# A nanobody against a Silanimonas phosphatase

Let's begin with an alanine. It lies on a helix of our target, a TIGR01244 family phosphatase from Silanimonas sp., and although its side chain is just a methyl group, all three binding loops of our starting nanobody gather around it.

Here is the target: MELRCLTPELCVAGQIDPTDLPAIAEAGFGSVICNRPDGEQPDQPSWQAIEQAALQQGLRFAHLPVVGGLINAQQVQEFERLLASLPGPILAYCRSGQRCTVLWVYSQARHQAWPELLEQAARAGYDLRALAPPPQS

And here is the starting nanobody: DVQLVESGGGVVQPGGSLRLSCVASGYIDDRYSVGWYRQAPGKEREKVAHIIGYGATNYADSAKGRFTISRDESKNTVYLQMNSLRPEDTAAYYCRALDIDKGEAYWGQGTLVTVSS

Predicted structure:
């Protein structure tokens, strides 16, 4: 898995396998978030298989699937709530970590300057310069 | 293939501070979690702190607020800054590097910390 840490409390990764969860727990993560819908690839593990493996290791788990390009405000709000409530550090995964990173920058947009968020994403390997900031309200 | 060498242990009075160092011989990148563990005489080895990749951290309850784990990429070194030390912190302290992808762990030889009044 290509693990990238965005903050001291959040890392993102591409698709993980149920057999990765013992090492994820041993690494010191407290929680896992699945941001990937089932069925995007033929051999993709189901989110339930990942959840079962995470729970067996004493990790917390949340399922918040998003489709790239179709992330809405409710999904961002739920992601922000999960980041605040789940025991950290959190590992969020999707296909490549990019959707997880988009969720994160949107969840932080009211708390940090947009260019700083894009810089943090870029340092983690995610070029989000084409991503429009959310409308100010 | 990763070898770890701890240093910085010693004898200190309660309330004092020490900084432990863990120098790695192999390259440690963001697929590794580096942790500090400790074992007091007659007790089980227990987690103290982890640093995952270059920034995500986790602390045991006994360490929170007193200990800080950090990493210096240029020196391939992980530090444990221990403040407000108590006699209960007396233990051998071990560095562990975990390759998260392979589930393989590498351990250092340990460094002794003694907190005595």
């Amino acid at each position: 898995m290509e693990l990238r840490c965005l903050t001291p409390e959040l890392c993102v990764a591409g698709q993980i396998d149920p057999t990765d969860l013992p090492a994820i727990a041993e690494a010191g993560f407290g929680s896992v978030i699945c941001n990937r819908p089932d069925g995007e690839q033929p051999d993709q593990p189901s989110w339930q298989a990942i959840e079962q493996a995470a729970l067996q290791q004493g990790l917390r788990f949340a399922h918040l699937p998003v489709v790239g390009g179709l992330i809405n405000a409710q999904q961002v709000q739920e992601f922000e709530r999960l980041l605040a409530s789940l025991p950290g550090p959190i590992l969020a995964y999707c296909r490549s970590g990019q959707r997880c990173t988009v969720l994160w920058v949107y969840s932080q947009a009211r708390h940090q300057a947009w260019p700083e968020l894009l810089e943090q994403a870029a340092r983690a390997g995610y070029d989000l310069r084409a991503l429009a900031p959310p409308p100010q309200s | 293939d990763v070898q770890l060498v701890e240093s910085g242990g010693g004898v200190v009075q309660p309330g004092g501070s020490l900084r432990l160092s863990c120098v790695a011989s192999g390259y440690i990148d963001d697929r590794y979690s580096v942790g500090w563990y400790r074992q007091a005489p007659g007790k089980e080895r227990e987690k103290v702190a982890h640093i995952i990749g270059y920034g995500a951290t986790n602390y045991a309850d006994s360490a929170k607020g007193r200990f800080t784990i950090s990493r210096d990429e240029s020196k391939n070194t992980v530090y444990l800054q221990m403040n407000s030390l108590r006699p209960e912190d007396t233990a051998a302290y071990y560095c562990r590097a975990l390759d998260i992808d392979k589930g393989e762990a590498y351990w250092g030889q340990g460094t002794l910390v003694t907190v005595s009044s």

That alanine is the target's Ala27. Numbering runs sequentially along each chain, with no antibody scheme. The structures and binding effects are all model predictions, and experiments might show something different. Each step makes one or more swaps in the binder and is compared with the reference, the best design so far.

## Step 1: asparagine 58 to leucine

The binder's Asn58, in CDR2, hydrogen-bonds to the backbone of target Gly28 and Gly88 and rests against Pro89. According to the prediction, the leucine variant binds far worse than the reference. It has no reliable placement on the target. Leucine is similar in size but cannot make those hydrogen bonds, which may explain the loss.

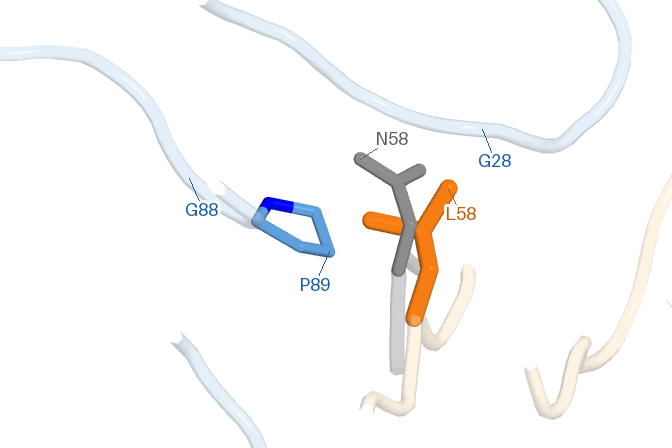
Asparagine 58 to leucine beside target Gly28, Gly88 and Pro89, with the old side chain gray, the new one orange and the target's residues blue. Only one of the repeated predictions is pictured each time, with dashes for its possible hydrogen bonds; only those that persist from model to model count as bonds in the text.

## Step 2: asparagine 58 to tyrosine

Now tyrosine replaces the same amide, beside the same target glycines. The predicted effect on engagement is a large reduction, again without a dependable pose. Tyrosine can hydrogen-bond, but from the far end of a bulky ring, so this spot probably wants a short polar group.

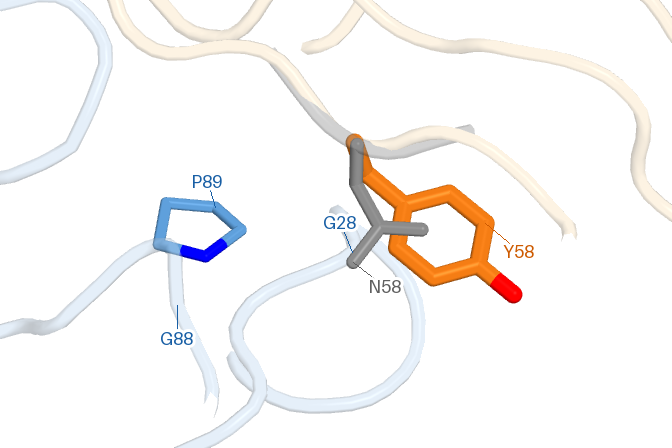
Asparagine 58 to tyrosine, with target Gly28, Gly88 and Pro89.

## Step 3: isoleucine 52 to leucine, glycine 55 to arginine, asparagine 58 to aspartate, arginine 96 to tyrosine

Besides Asn58, we change binder Ile52, which covers target Ala27, Gly28 and Phe29; Gly55, which grazes target Thr7 and Pro8; and Arg96, which pairs with target Glu26. This set is worth a look because it severely impairs predicted binding. No convincing complex emerges. Losing the salt bridge could matter, but we cannot single out a swap.

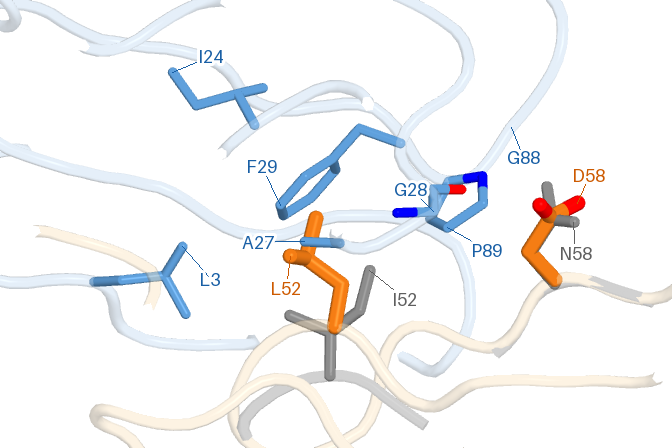
Isoleucine 52 to leucine and asparagine 58 to aspartate, laid onto the reference pose near target Ala27, Gly28, Phe29 and Pro89.

## Step 4: serine 33 to tryptophan

In CDR1, the binder's Ser33 sits against target Ala27 and hydrogen-bonds to its backbone. Predicted affinity for the tryptophan variant falls sharply, and its position is uncertain. A serine this close to the helix probably leaves no room for a double ring.

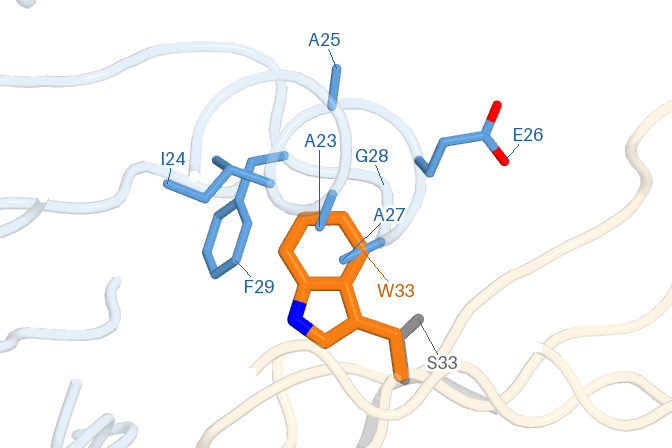
Serine 33 to tryptophan, laid onto the reference pose near target Glu26, Ala27 and Gly28.

## Step 5: glycine 55 to tyrosine, arginine 96 to lysine, leucine 98 to tyrosine, aspartate 101 to methionine

Binder Gly55 has little contact, while in CDR3, Arg96 holds target Glu26, Leu98 lies over Glu26 and Ala27, and Asp101 hydrogen-bonds to the backbone of target Met1. The prediction has this variant binding far worse than the reference, with no settled pose. Lysine keeps the positive charge, but amid the other swaps we cannot tell whether it could stand in for arginine.

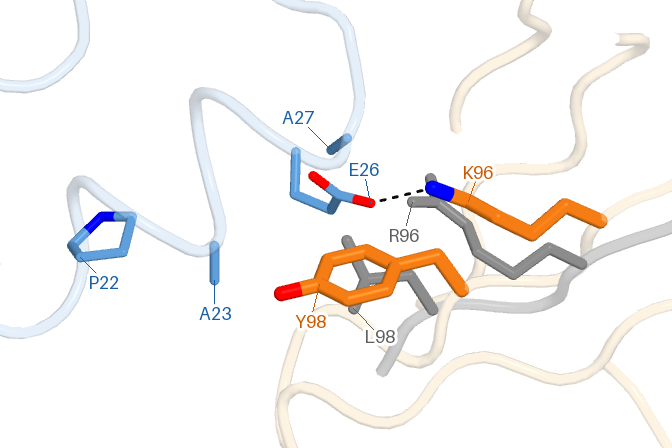
Leucine 98 to tyrosine and arginine 96 to lysine, with target Ala23, Glu26 and Ala27.

## Step 6: isoleucine 52 to aspartate, glycine 55 to serine, leucine 98 to glycine, isoleucine 100 to tyrosine

Binder Ile52, Leu98 and Ile100 all touch target Ala27, while Gly55 sits at the margin. Modelled engagement is greatly reduced, and the docking is unreliable. Taken together, the swaps plausibly dismantle the nonpolar cover over that alanine.

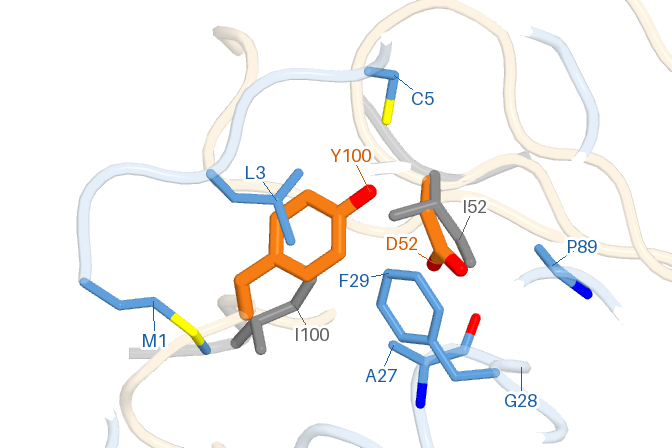
Isoleucine 52 to aspartate and isoleucine 100 to tyrosine, laid onto the reference pose near target Met1, Leu3, Ala27 and Phe29.

## Step 7: isoleucine 100 to tyrosine

Here is one of those swaps alone. The binder's Ile100 nestles among target Met1, Ala23, Ile24 and Ala27. This is informative, because tyrosine by itself badly impairs predicted binding. There is no trustworthy pose to inspect, but the hollow seems better suited to a compact aliphatic side chain.

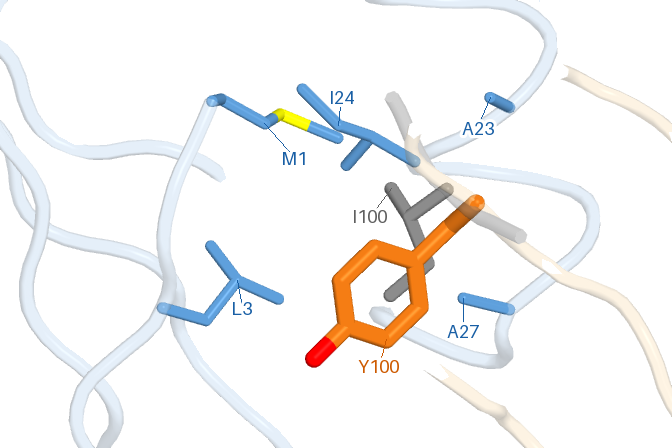
Isoleucine 100 to tyrosine, with target Met1, Leu3, Ala23, Ile24 and Ala27.

## Step 8: isoleucine 52 to phenylalanine, threonine 57 to valine, leucine 98 to tryptophan, isoleucine 100 to lysine

We return to the binder's aliphatic residues around target Ala27, and also change Thr57, whose backbone hydrogen-bonds to that of target Pro8. Predicted affinity drops steeply, and no clear arrangement appears. Valine could keep a backbone bond, so crowding and a buried charge are likelier suspects, though neither is isolated.

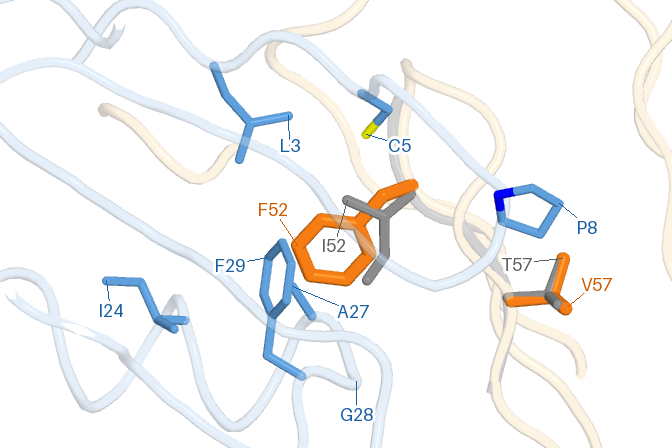
Isoleucine 52 to phenylalanine and threonine 57 to valine, laid onto the reference pose near target Pro8, Ala27, Gly28 and Phe29.

## Step 9: leucine 98 to valine

The binder's Leu98 leans on target Glu26 and Ala27. According to the prediction, the valine variant binds far worse than the reference, with its placement in doubt. Valine is shorter and branches nearer the backbone, so leucine's particular shape may matter here.

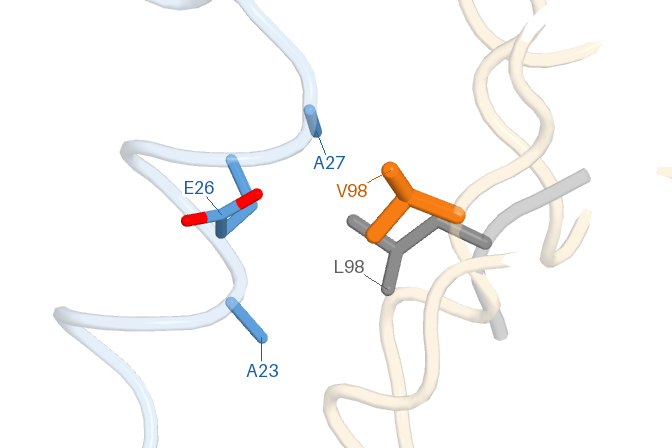
Leucine 98 to valine, with target Ala23, Glu26 and Ala27.

## Step 10: arginine 31 to asparagine

The binder's Arg31, in CDR1, has no lasting contact with the target. Predicted engagement improves with this swap. Asn31 hydrogen-bonds to the backbone of target Leu3, and a short amide is probably easier to hold there than a long, flexible arginine. This variant becomes the reference.

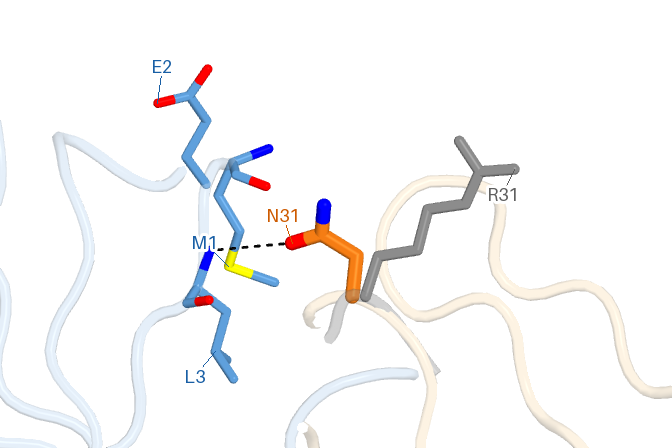
Arginine 31 to asparagine, with target Met1, Glu2 and Leu3.

## Step 11: glycine 103 to aspartate

In CDR3, the binder's Gly103 only brushes target Ala23. The swap deserves a look because it strongly impairs predicted binding. Asp103 does press against Ala23, but it brings a negative charge close to target Glu26. Repulsion likely contributes, perhaps along with the loss of glycine's flexibility.

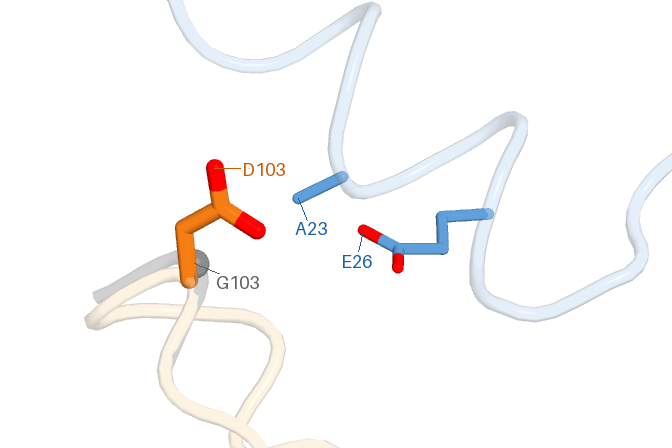
Glycine 103 to aspartate, with target Ala23 and Glu26.

## Step 12: alanine 56 to leucine, asparagine 58 to arginine

Binder Ala56 touches target Pro8 and Pro89, while Asn58 lies against Pro89 and bonds to the Gly28 backbone. Predicted affinity goes far down, and the complex is poorly defined. Both swaps add bulk beside the prolines, which may be too much, though we cannot divide the blame.

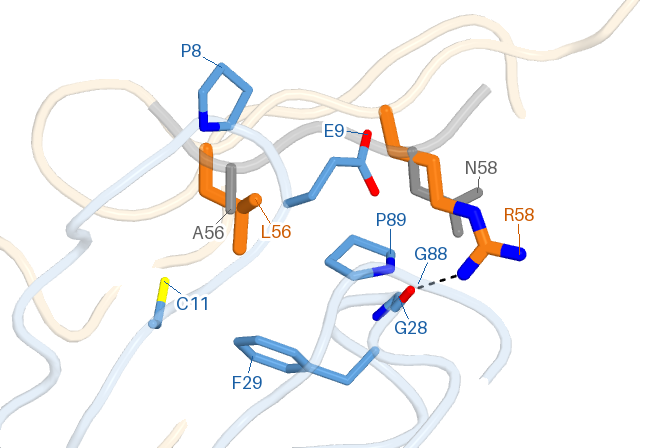
Alanine 56 to leucine and asparagine 58 to arginine, with target Pro8, Gly28, Gly88 and Pro89.

## Step 13: histidine 50 to lysine, isoleucine 52 to phenylalanine, aspartate 101 to serine, glycine 103 to alanine

Binder His50 bonds to the backbone of target Ala27, with Ile52 alongside. Asp101 holds the target's Met1 backbone, and Gly103 skims its Ala23. The model expects far weaker binding than for the reference and offers no firm pose. Disturbing the fit over Ala27 and Gly28 is one possible cause among several.

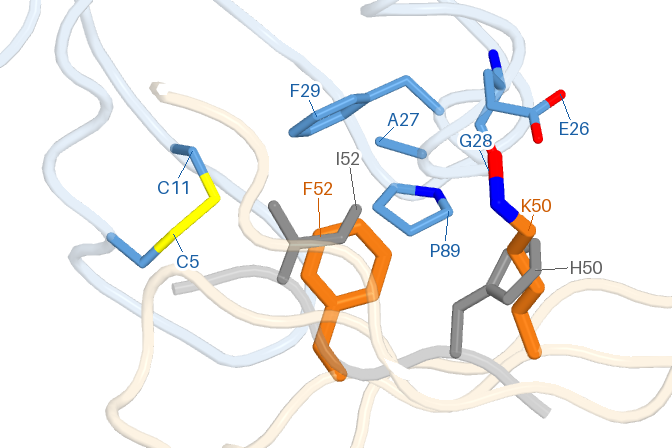
Isoleucine 52 to phenylalanine and histidine 50 to lysine, with target Ala27, Gly28 and Phe29.

## Step 14: glycine 103 to arginine

We now put a positive charge at binder Gly103, on the fringe of target Ala23. Predicted engagement is reduced, though less than with aspartate. Arg103 lies against target Pro22 and Ala23, so the added contacts don't explain the result. Since both charges lose, the loop may prefer glycine itself.

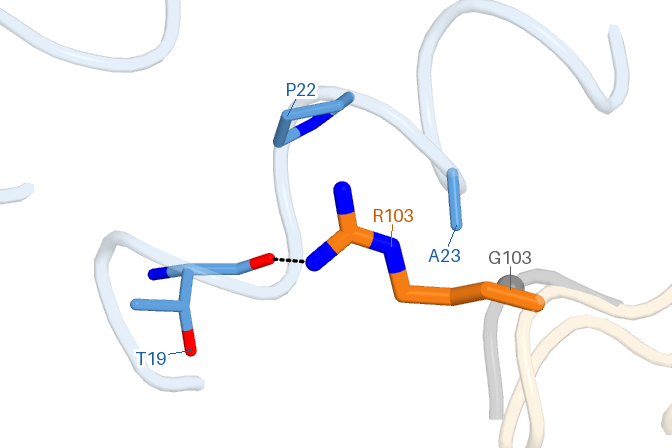
Glycine 103 to arginine, with target Thr19, Pro22 and Ala23.

## Step 15: aspartate 101 to tyrosine

The binder's Asp101 hydrogen-bonds to the backbone of target Met1. This swap is instructive because it weakens predicted binding. Tyr101 still touches Met1, but the hydrogen bond is gone, and the ring's contact apparently does not repay it.

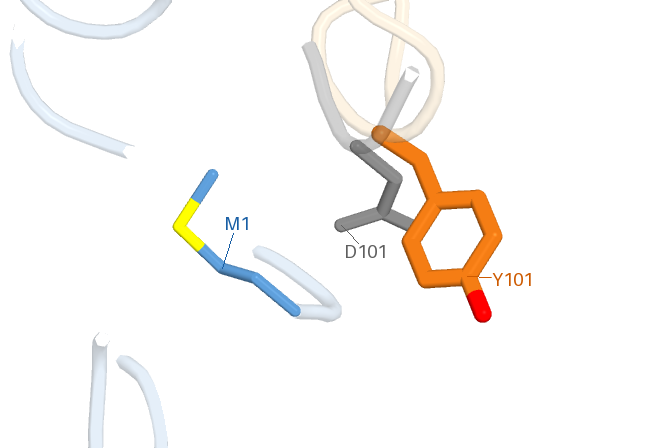
Aspartate 101 to tyrosine, with target Met1.

## Step 16: glycine 55 to tyrosine, asparagine 58 to leucine, arginine 96 to alanine, isoleucine 100 to valine

Binder Gly55 skirts target Cys5, Thr7 and Pro8; Asn58 bonds to target Gly28; Arg96 pairs with target Glu26; and Ile100 meets target Met1, Ala23 and Ala27. Predicted affinity plunges, leaving no credible pose. Leucine 58 was already costly alone and the salt bridge is removed too, so we learn little about the other swaps.

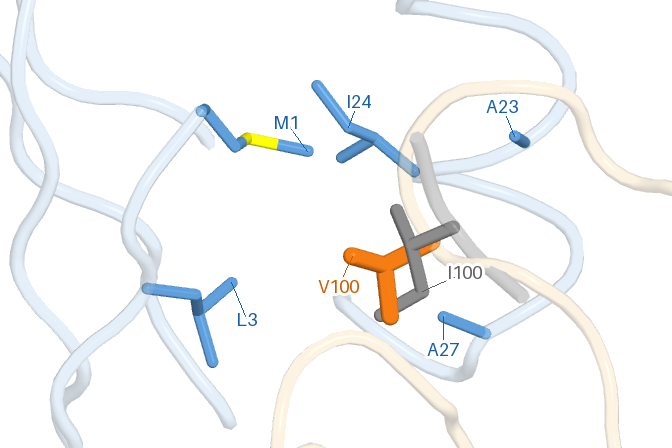
Isoleucine 100 to valine, laid onto the reference pose near target Met1, Leu3, Ala23, Ile24 and Ala27.

## Step 17: glycine 55 to isoleucine, aspartate 99 to asparagine

Binder Gly55 makes only glancing contact with target Cys5, Thr7 and Pro8, and Asp99 makes no steady contact. According to the prediction, this variant binds better than the reference. Ile55 settles against target Cys5, Leu6 and Thr7, while Asn99 stays unengaged and binder Ala56 leaves target Pro89. Covering the target's strand is a plausible gain, but removing a charge could also help. Both swaps carry forward.

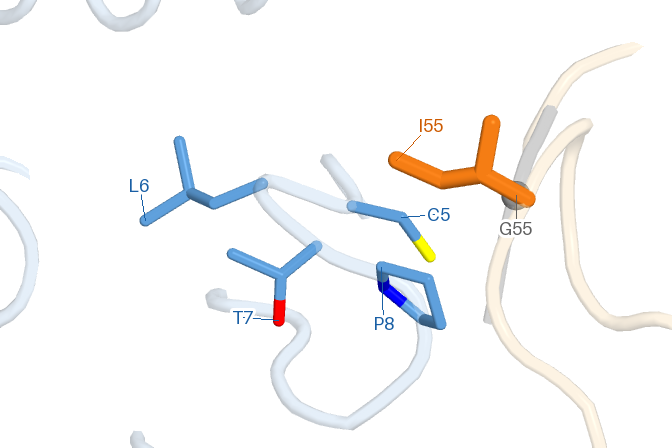
Glycine 55 to isoleucine, with target Cys5, Leu6, Thr7 and Pro8.

## Step 18: aspartate 30 to histidine, tyrosine 54 to phenylalanine, isoleucine 100 to valine, alanine 105 to methionine

Binder Asp30 forms a salt bridge with target Arg4, and Ile100 occupies the hollow beside target Ala27. Tyr54 and Ala105 have no regular partners. Predicted engagement improves over the reference, and we keep all these swaps.

His30 gives up the salt bridge but rests on target Arg4 and hydrogen-bonds to Glu2. Val100 trades target Ala23 for Leu3, and Phe54 remains unengaged. Met105 lies against target Glu26, which also gains a hydrogen bond from the binder's framework Tyr37. Binder Ile55 shifts from target Leu6 to Pro8, and Ala56 loses a contact with target Cys5. Enclosing Glu26 more fully may help, but the credit belongs to the group.

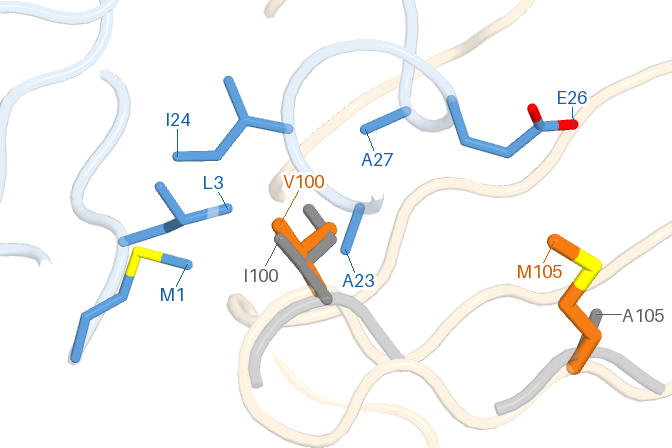
Isoleucine 100 to valine and alanine 105 to methionine, with target Met1, Leu3, Ile24, Glu26 and Ala27.

## The resulting design

The best design overall combines steps 10, 17 and 18: DVQLVESGGGVVQPGGSLRLSCVASGYIDHNYSVGWYRQAPGKEREKVAHIIGFIATNYADSAKGRFTISRDESKNTVYLQMNSLRPEDTAAYYCRALNVDKGEMYWGQGTLVTVSS

It is predicted to bind far better than the starting nanobody, with a confidently modelled interface.

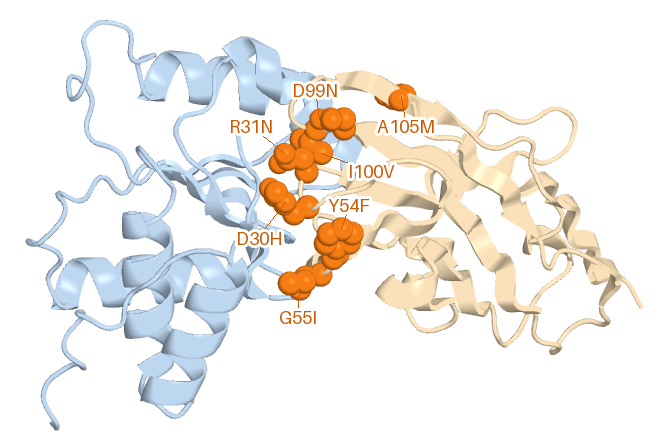
The whole final complex, with the target pale blue, the binder pale orange and side chains that differ from the start as orange spheres.

## What this target wants

The predictions favor a close fit around target Ala27 and Gly28, supplied by a small binder Ser33, His50, aliphatic Ile52 and Leu98, and a compact valine or isoleucine at 100. They favor keeping the short amide of Asn58, even though its hydrogen bonds are absent from the final model. Target Glu26 is met by binder Arg96, supported by Tyr37 and Met105. The evidence for positions 50, 52 and 96 rests on contacts and grouped swaps.

At the edges, the models favor short polar side chains that reach the target's backbone: binder Asn31 to Leu3 and Asp101 to Met1. The best design also uses binder His30 against target Glu2 and Arg4, Ile55 along the target's strand, and Ala56 and Thr57 at target Pro8.

What the predictions disfavor is large rings at binder positions 33, 58, 100 and 101, leucine at 58, valine at 98, and either charge in place of Gly103, especially an acid near the target's Glu26.